# Fitting a minibinder to a Streptomyces transposase

This site on a Streptomyces transposase poses a mixed chemical problem. Its helices present aromatic and methionine side chains among several arginines, so a partner has to cover nonpolar surface while accommodating positive charge. The starting binder is a helical protein of 89 residues.

Target sequence: MVNRLRSHLREYYPAALAAFHGSGNLGLDSAHARVVLAAASTPSEASRLTRSRLCVLLKRAGRLRRGIETEAERLREIFRSDYPHQLPQVEQATGKQTQALVGQLDAACRSVNDLASATEESFLAHPDSEIITSFPGLSVMSGARVLAEVGDDRKRFADARALKAYSGAAPVTRASGRSHVVVARTVKNQRLASVGYMWAFAALRSQAPRKHYDRRRSGGERHTAALRNLFNKLLGCLYHCLQSRTVHDPERAFAAPMALVA

Starting binder: QEDPIDIFQKIIEDPEFQKLFEAFADSEDSGDKDLKADLREFFSEKLSDLSEEEKDEVKFLVASMADDADESDPFDLFLFHIFDAIKDQ

The two are predicted to dock like this:
Amino acid sequence: MVNRLRSHLREYYPAALAAFHGSGNLGLDSAHARVVLAAASTPSEASRLTRSRLCVLLKRAGRLRRGIETEAERLREIFRSDYPHQLPQVEQATGKQTQALVGQLDAACRSVNDLASATEESFLAHPDSEIITSFPGLSVMSGARVLAEVGDDRKRFADARALKAYSGAAPVTRASGRSHVVVARTVKNQRLASVGYMWAFAALRSQAPRKHYDRRRSGGERHTAALRNLFNKLLGCLYHCLQSRTVHDPERAFAAPMALVA
Amino acid sequence: QEDPIDIFQKIIEDPEFQKLFEAFADSEDSGDKDLKADLREFFSEKLSDLSEEEKDEVKFLVASMADDADESDPFDLFLFHIFDAIKDQ
């Protein structure tokens, strides 16, 4: 959808592409870009926008880190630059098409947000949610992903090793029904691997996982090896917590072996 | 000054990053121009709030991680896309 809007704007409204190109600035799919383009869907309309009007539009779309007034002046300067124009009738017609594309993009963004909220509600109602969210580095969103990939069938994995192999197993075989089977298996392996990467990295905020990571790093392991090791440790702990229906205890999970006496 | 690991953690905790990561994981085409552009745009916005020193430290961290990553490993694969997105920021 954003690519259709970008291609459409390129033909009659180059100032919009300059304003919302994304490299250090707001992109075309941002709420701020959508509000501005809905209010000024032609270069002629954009050139008439005042700083004050731009501030109102930008505030409606939400907060900006660079500040509303700074962004309004940046946009005003761009929209008043000397760009080639199409005939007025062409601008008017293409402007209406831009308004329709922006409306479609808004509806798509709302639909994605509604699906995410429903997933979170379903996860929080699940009996395993308390166990999963007791782990460092798991949020409601990432915890819901972990539950989706691991499932709630206690018999699915014979032991923690089976779950770890599933999460970091060899590339999925190219079975028959390829696009469907490959996508589903690739998505499961890549999705659990992606959640695992994000989980391990987020867990470094907590003392015990960070000490585990740092110990591996100081012993010469590279970043990705140390993170993969941490993920596998957390996943093994999760398996045992799910089997025993208990919340995570970082002191037990990361306790030094009794064989530390040397 | 924050630890560059902590800075990077805050960036990737954004739900938009998770959506991008999942989109790359679901894609058959790892060279998808639209996904690469979206990832570049995301990091452009997130890095814009950092000092030049902080940006350099995060870029160095990601480059170091990408250096020891394996493209054939699903756990490591996305690091190459992240590095590509930030190297010219």

Every structure and every effect on binding here comes from computation, not experiment. All mutations are in the binder, and each mutant is compared with the baseline, the best design so far.

## F21L and E41V

Think of F21L with E41V as a predicted downgrade to binding. In the baseline, binder Phe21 rests on target Ser194 and Met198, and binder Glu41 lies against target Gly22. Leucine may cover less of the methionine than the ring does, but the mutant has no reliable pose to check this against.

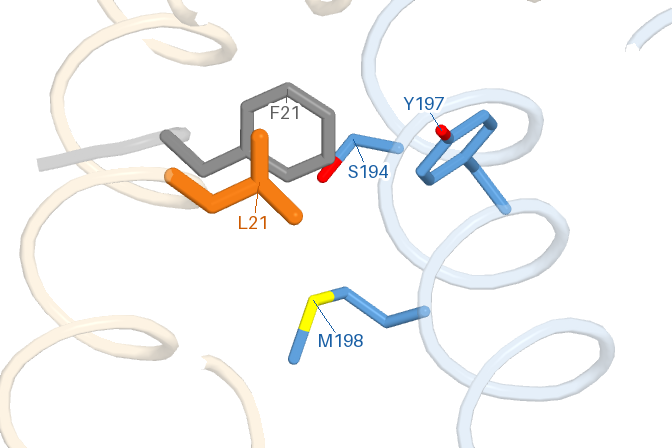
F21L beside target Ser194, Tyr197 and Met198, with the old side chain gray, the new one orange and target residues blue. Only one of the repeated predictions is pictured each time, with dashes for its possible hydrogen bonds; the description keeps to bonds found in a majority of the models.

## F17L, Q18L and D34N

Carrying F17L, Q18L and D34N, the binder is predicted to bind worse than the baseline. Originally, binder Phe17 meets target Met198, binder Gln18 grazes target Met141 and Ser142, and binder Asp34 hydrogen-bonds to target Asn3. Lost aromatic packing is a plausible cost, though the mutant's placement is uncertain.

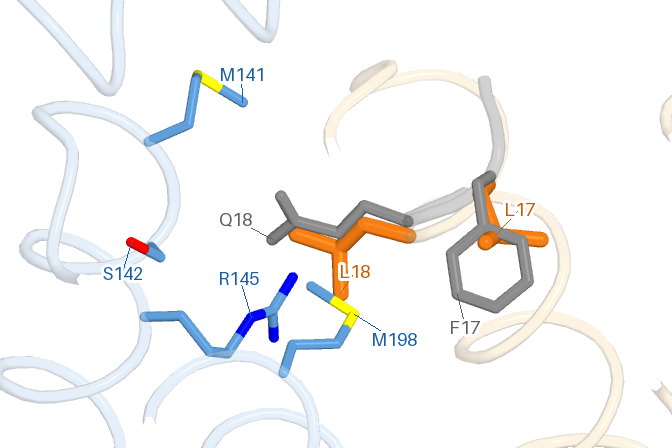
Q18L and F17L laid onto the earlier pose, near target Met141, Ser142, Arg145 and Met198.

## D6E and D76N

D6E with D76N versus the baseline: the predicted binding advantage goes to the mutant. Binder Asp6 and Asp76 form salt bridges with target Arg210 and Arg228, respectively, whereas their replacements only brush the target. The pose shifts, separating binder Lys46 from target Arg65. Less repulsion may help, but the mutated residues' own contacts do not explain the gain. Both mutations carry forward.

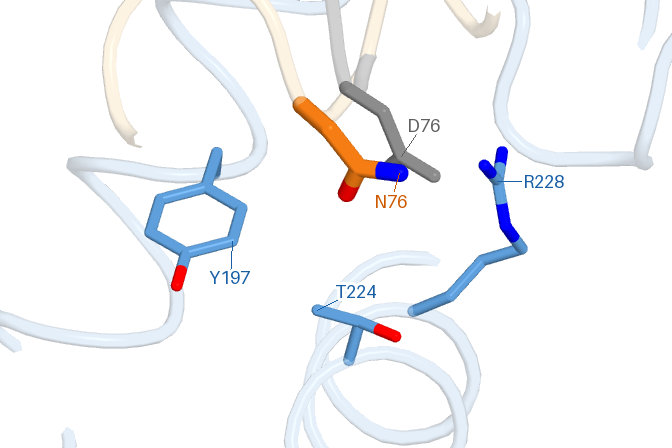
D76N with target Tyr197, Thr224 and Arg228.

## E6Q and E13K

The modelled interaction between the target and the E6Q/E13K mutant suffers badly. In the baseline, binder Glu13 pairs with target Arg205, while binder Glu6 skims target Arg210. Lysine would turn the attraction to target Arg205 into repulsion, a likely penalty, although no dependable pose emerges.

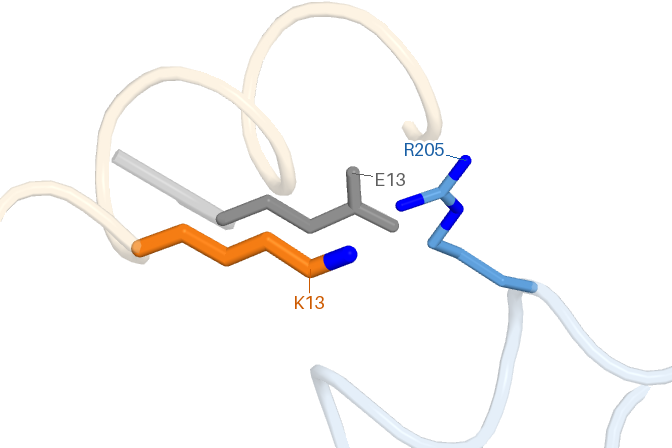
E13K with target Arg205.

## Q9A, P15R and D68E

Our model suggests that Q9A, P15R and D68E together greatly enhance recognition of the target. Binder Ala9 gives up glutamine's hydrogen bond to the backbone of target Phe201 but sits against that residue and target Arg205. Binder Arg15 forms a salt bridge with target Glu120, where proline had no lasting contact. The longer binder Glu68 keeps its contact with target Arg222 and adds a hydrogen bond to the backbone of target His223.

As the pose shifts, binder Glu6 pairs with target Arg205, while binder Phe75 loses some packing. The new polar contacts may outweigh the losses, but no single mutation can be credited. All three join the baseline.

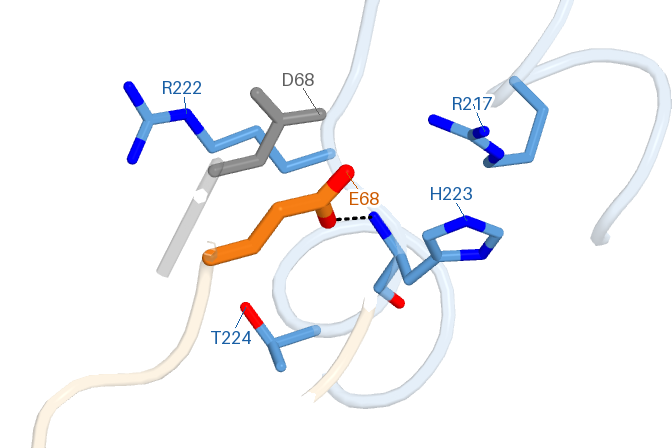
D68E among target Arg217, Arg222, His223 and Thr224.

## F8K, R15W and F17I

Think of F8K, R15W and F17I as a major downgrade to predicted binding. They remove the rings that binder Phe8 and Phe17 place on target Phe201 and Met198, along with the binder's salt bridge to target Glu120. The mutant cannot be placed reliably, but burying lysine in a nonpolar patch would probably be costly.

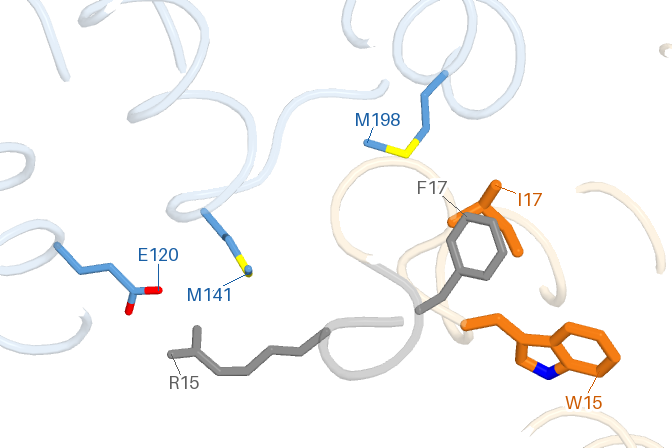
R15W and F17I laid onto the earlier pose, near target Glu120, Met141 and Met198.

## E13G, R15Y and E41Y

Carrying E13G, R15Y and E41Y, the binder is expected to bind far worse than the baseline. Binder Gly13 loses touch with the target, binder Tyr15 settles on target Met141, and binder position 41 moves from target Arg65 to Leu26. Salt bridges to target Arg205 and Glu120 disappear, and the new packing apparently cannot compensate. Glycine may also destabilize the helix.

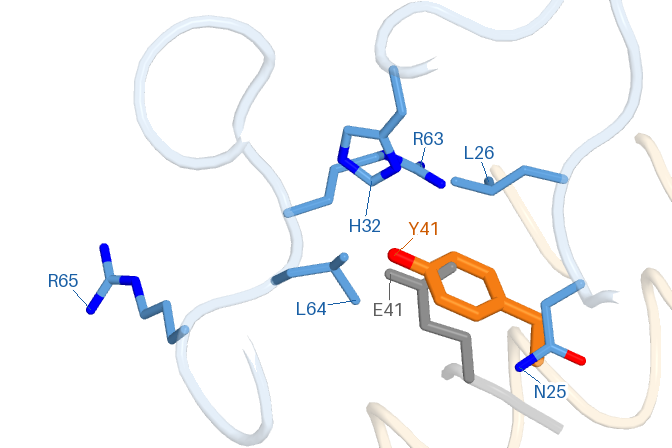
E41Y with target Asn25, Leu26, Arg63 and Arg65.

## K10E, Q18K and D26E

K10E, Q18K and D26E versus the baseline: computed binding strongly favors the baseline. Binder Glu10 removes a like charge beside target Arg205, and binder Lys18 keeps glutamine's contacts with target Ser139 and Met141. However, salt bridges break between binder position 26 and target Arg191, and between binder Glu6 and target Arg205. Those losses may outweigh the relieved repulsion.

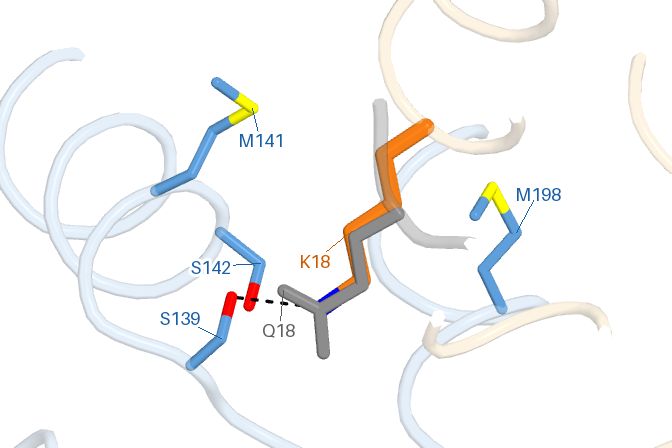
Q18K with target Ser139, Met141, Ser142 and Met198.

## D3L, A9M and F17L

The predicted interaction between the target and the D3L/A9M/F17L mutant suffers severely. Leucine cannot replace the salt bridge from binder Asp3 to target Arg210, methionine may crowd the space binder Ala9 fills against target Phe201 and Arg205, and target Met198 loses an aromatic partner. Without a trustworthy pose, these remain inferences.

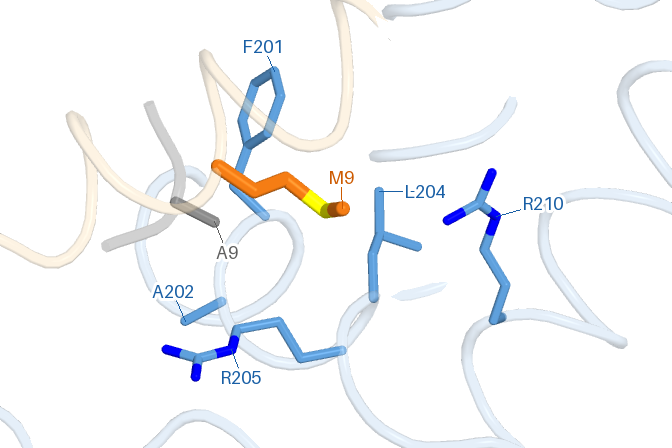
A9M with target Phe201, Ala202, Leu204, Arg205 and Arg210.

## D34E, E41D and L79I

Our model suggests that D34E, E41D and L79I enhance recognition of the target. Binder Glu34 loses aspartate's faint contacts, and binder Asp41 eases away from target Arg65. Binder Ile79 reaches target Tyr197, which the baseline's leucine does not steadily touch. The shifted pose also adds hydrogen bonds from binder Glu68 and the Pro74 backbone to target Thr224 and Ser194. A closer central fit may explain the gain, and all three mutations are kept.

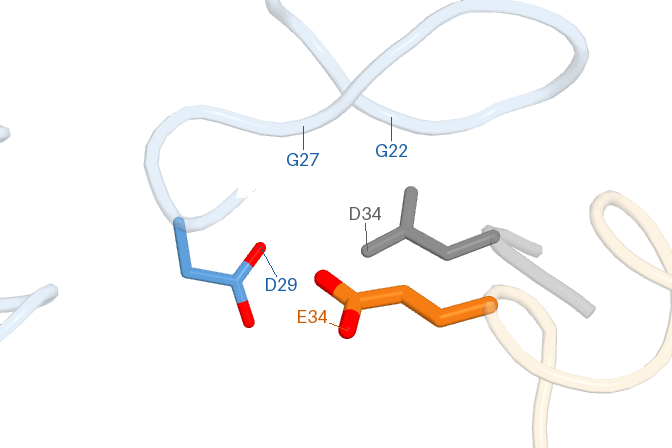
D34E with target Gly22, Gly27 and Asp29.

## E13R, D41S and L61F

Think of E13R, D41S and L61F as a steep downgrade to modelled binding. Binder Arg13 puts positive charge beside target Arg205 in place of a salt bridge, a likely liability. Binder Ser41 stays peripheral. Binder Phe61 engages target Phe201 and His223 more fully than leucine, while binder Ile5 loses target Phe201.

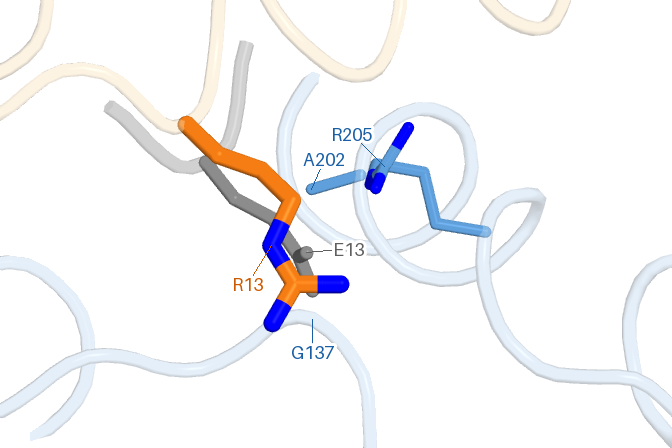
E13R with target Gly137, Ala202 and Arg205.

## K10E, F42D and E45D

Carrying K10E, F42D and E45D, the binder is predicted to bind less well than the baseline. Binder Asp42 loses phenylalanine's light contact with target Arg65, and binder Asp45 trades packing there for a salt bridge to target Arg66. Binder Glu10 again removes a like charge near target Arg205, and again binder Glu6 loses its bridge to that arginine. The neighboring acids may compete.

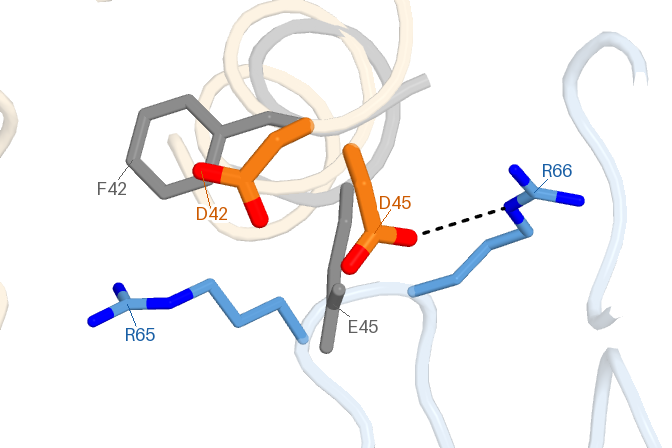
E45D and F42D near target Arg65 and Arg66, with the old binder laid onto the new pose.

## Q18M, K19R and I82M

Q18M, K19R and I82M versus the baseline: the baseline holds the advantage in predicted binding. Binder Gln18 hydrogen-bonds to target Ser139 and, with binder Lys19, leans on target Met141, while binder Ile82 meets target Met198. None of the replacements holds a contact, suggesting that shape matters even where charge or hydrophobicity is conserved.

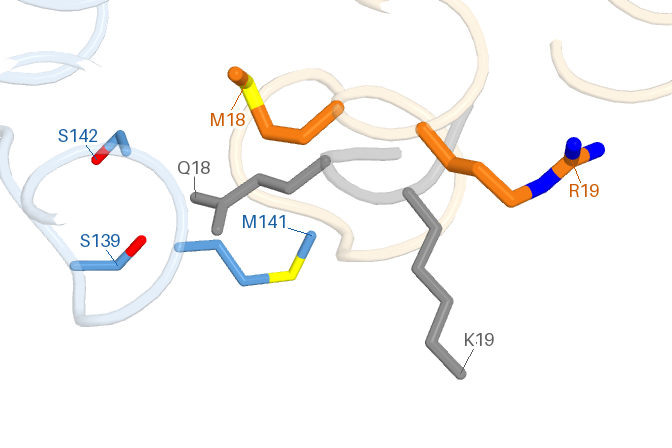
Q18M and K19R with target Ser139, Met141 and Ser142.

## E16Q and L61F

The computed interaction between the target and the E16Q/L61F mutant suffers greatly. Binder position 16 has no stable contact before or after. Binder Phe61 again presses on target Phe201 and His223, and binder Ile5 again loses target Phe201. The larger ring may disturb its neighbors, although an effect of the charge removed by E16Q cannot be excluded.

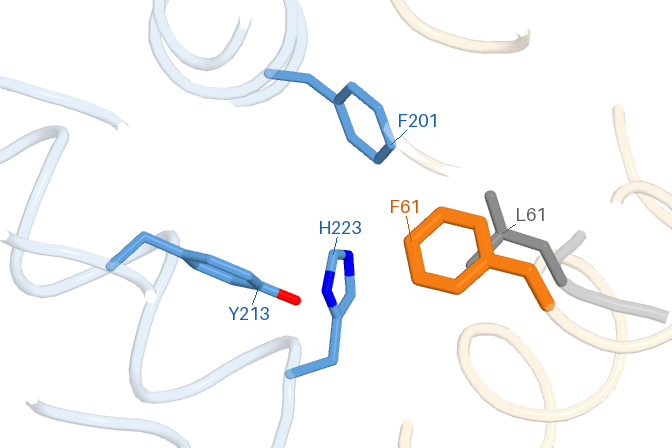
L61F with target Phe201, Tyr213 and His223.

## D41L, P74N and F75D

Our model suggests that D41L, P74N and F75D hinder recognition of the target. Binder Phe75 nestles among target Tyr197, Thr224, Leu227, Arg228 and Phe231. Aspartate keeps none of these contacts, probably because it is too small and polar. Binder Asn74 loses proline's contacts with target Gln190 and Ser194, while binder Leu41 picks up target Asn25.

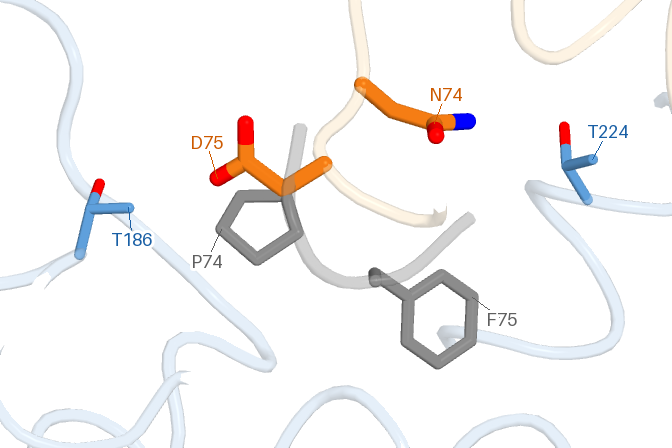
F75D and P74N near target Thr186 and Thr224, with the old binder laid onto the new pose.

## S72R, D73I and F75W

Think of S72R, D73I and F75W as roughly neutral for predicted binding. Binder Arg72, like serine, only grazes the target. Binder Ile73 exchanges a salt bridge to target Arg228 for packing on target Tyr197, and binder Trp75 lies across target Tyr197, Met198 and Phe201. Gains and losses seem to cancel, and the baseline stays.

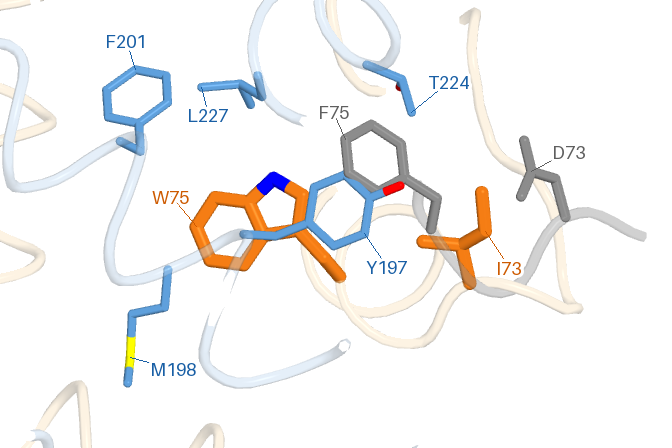
F75W and D73I near target Tyr197, Met198 and Phe201, with the old binder laid onto the new pose.

## E13M, L20F and E68M

Carrying E13M, L20F and E68M, the binder is expected to bind much worse than the baseline. Binder Met13 touches target Gly137, Ser139 and Ala202 but cannot form a salt bridge with target Arg205. Binder Met68 stays on target Arg222 but loses the hydrogen bonds to target His223 and Thr224. Binder position 20 remains out of contact. Packing appears a poor substitute for these polar links.

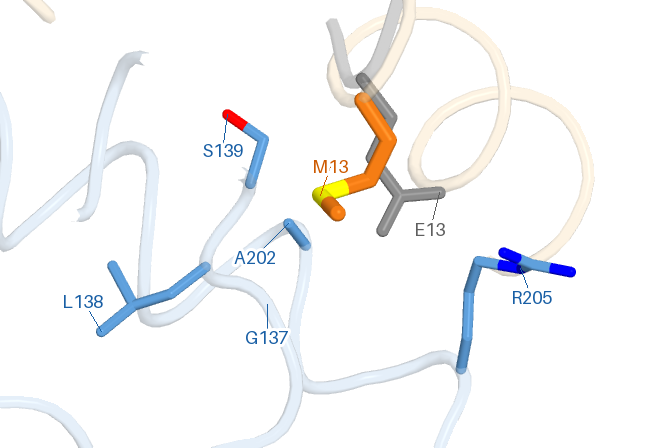
E13M with target Gly137, Ser139, Ala202 and Arg205.

## The resulting design

The best design is the D34E/E41D/L79I mutant, which also inherits D6E, Q9A, P15R, D68E and D76N. It is predicted to bind far better than the start, with a confidently modelled interface.

Final binder: QEDPIEIFAKIIEDREFQKLFEAFADSEDSGDKELKADLRDFFSEKLSDLSEEEKDEVKFLVASMADEADESDPFNLFIFHIFDAIKDQ

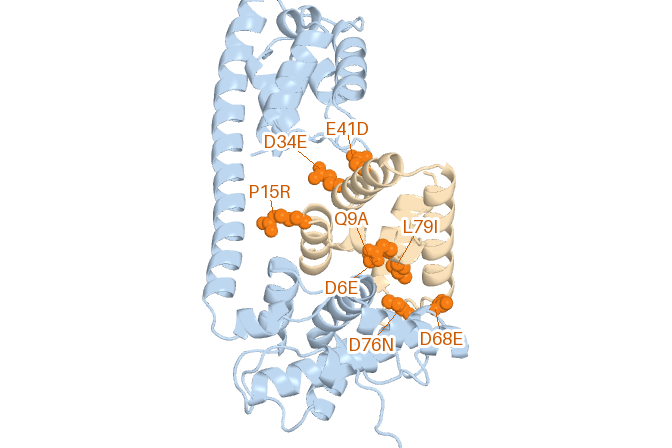
The final complex, with the target pale blue, the binder pale orange and side chains that differ from the start as orange spheres.

## What this target wants from a binder

Because mutations come in groups, the preferences at individual positions are inferred. The predictions favor nonpolar cover over target Tyr197, Met198 and Phe201, supplied by binder Phe8, Phe17 and Phe21, isoleucines at 5, 12, 79 and 82, and an aromatic ring at 75. Small alanine suits binder position 9.

Around that core, they favor well-placed polar partners. Binder Glu6 and Glu13 pair with target Arg205, binder Asp3 with target Arg210, and binder Arg15 with target Glu120. Binder Gln18 hydrogen-bonds to target Ser139, and binder Glu68 reaches the backbone of target His223 and Thr224.

The predictions argue against replacing binder Glu13 or Phe17, enlarging binder Leu61 to phenylalanine, or putting charges in place of the core rings. Extra acid near the target's arginines is no guarantee of better predicted binding either: each new contact has to be weighed against those it displaces.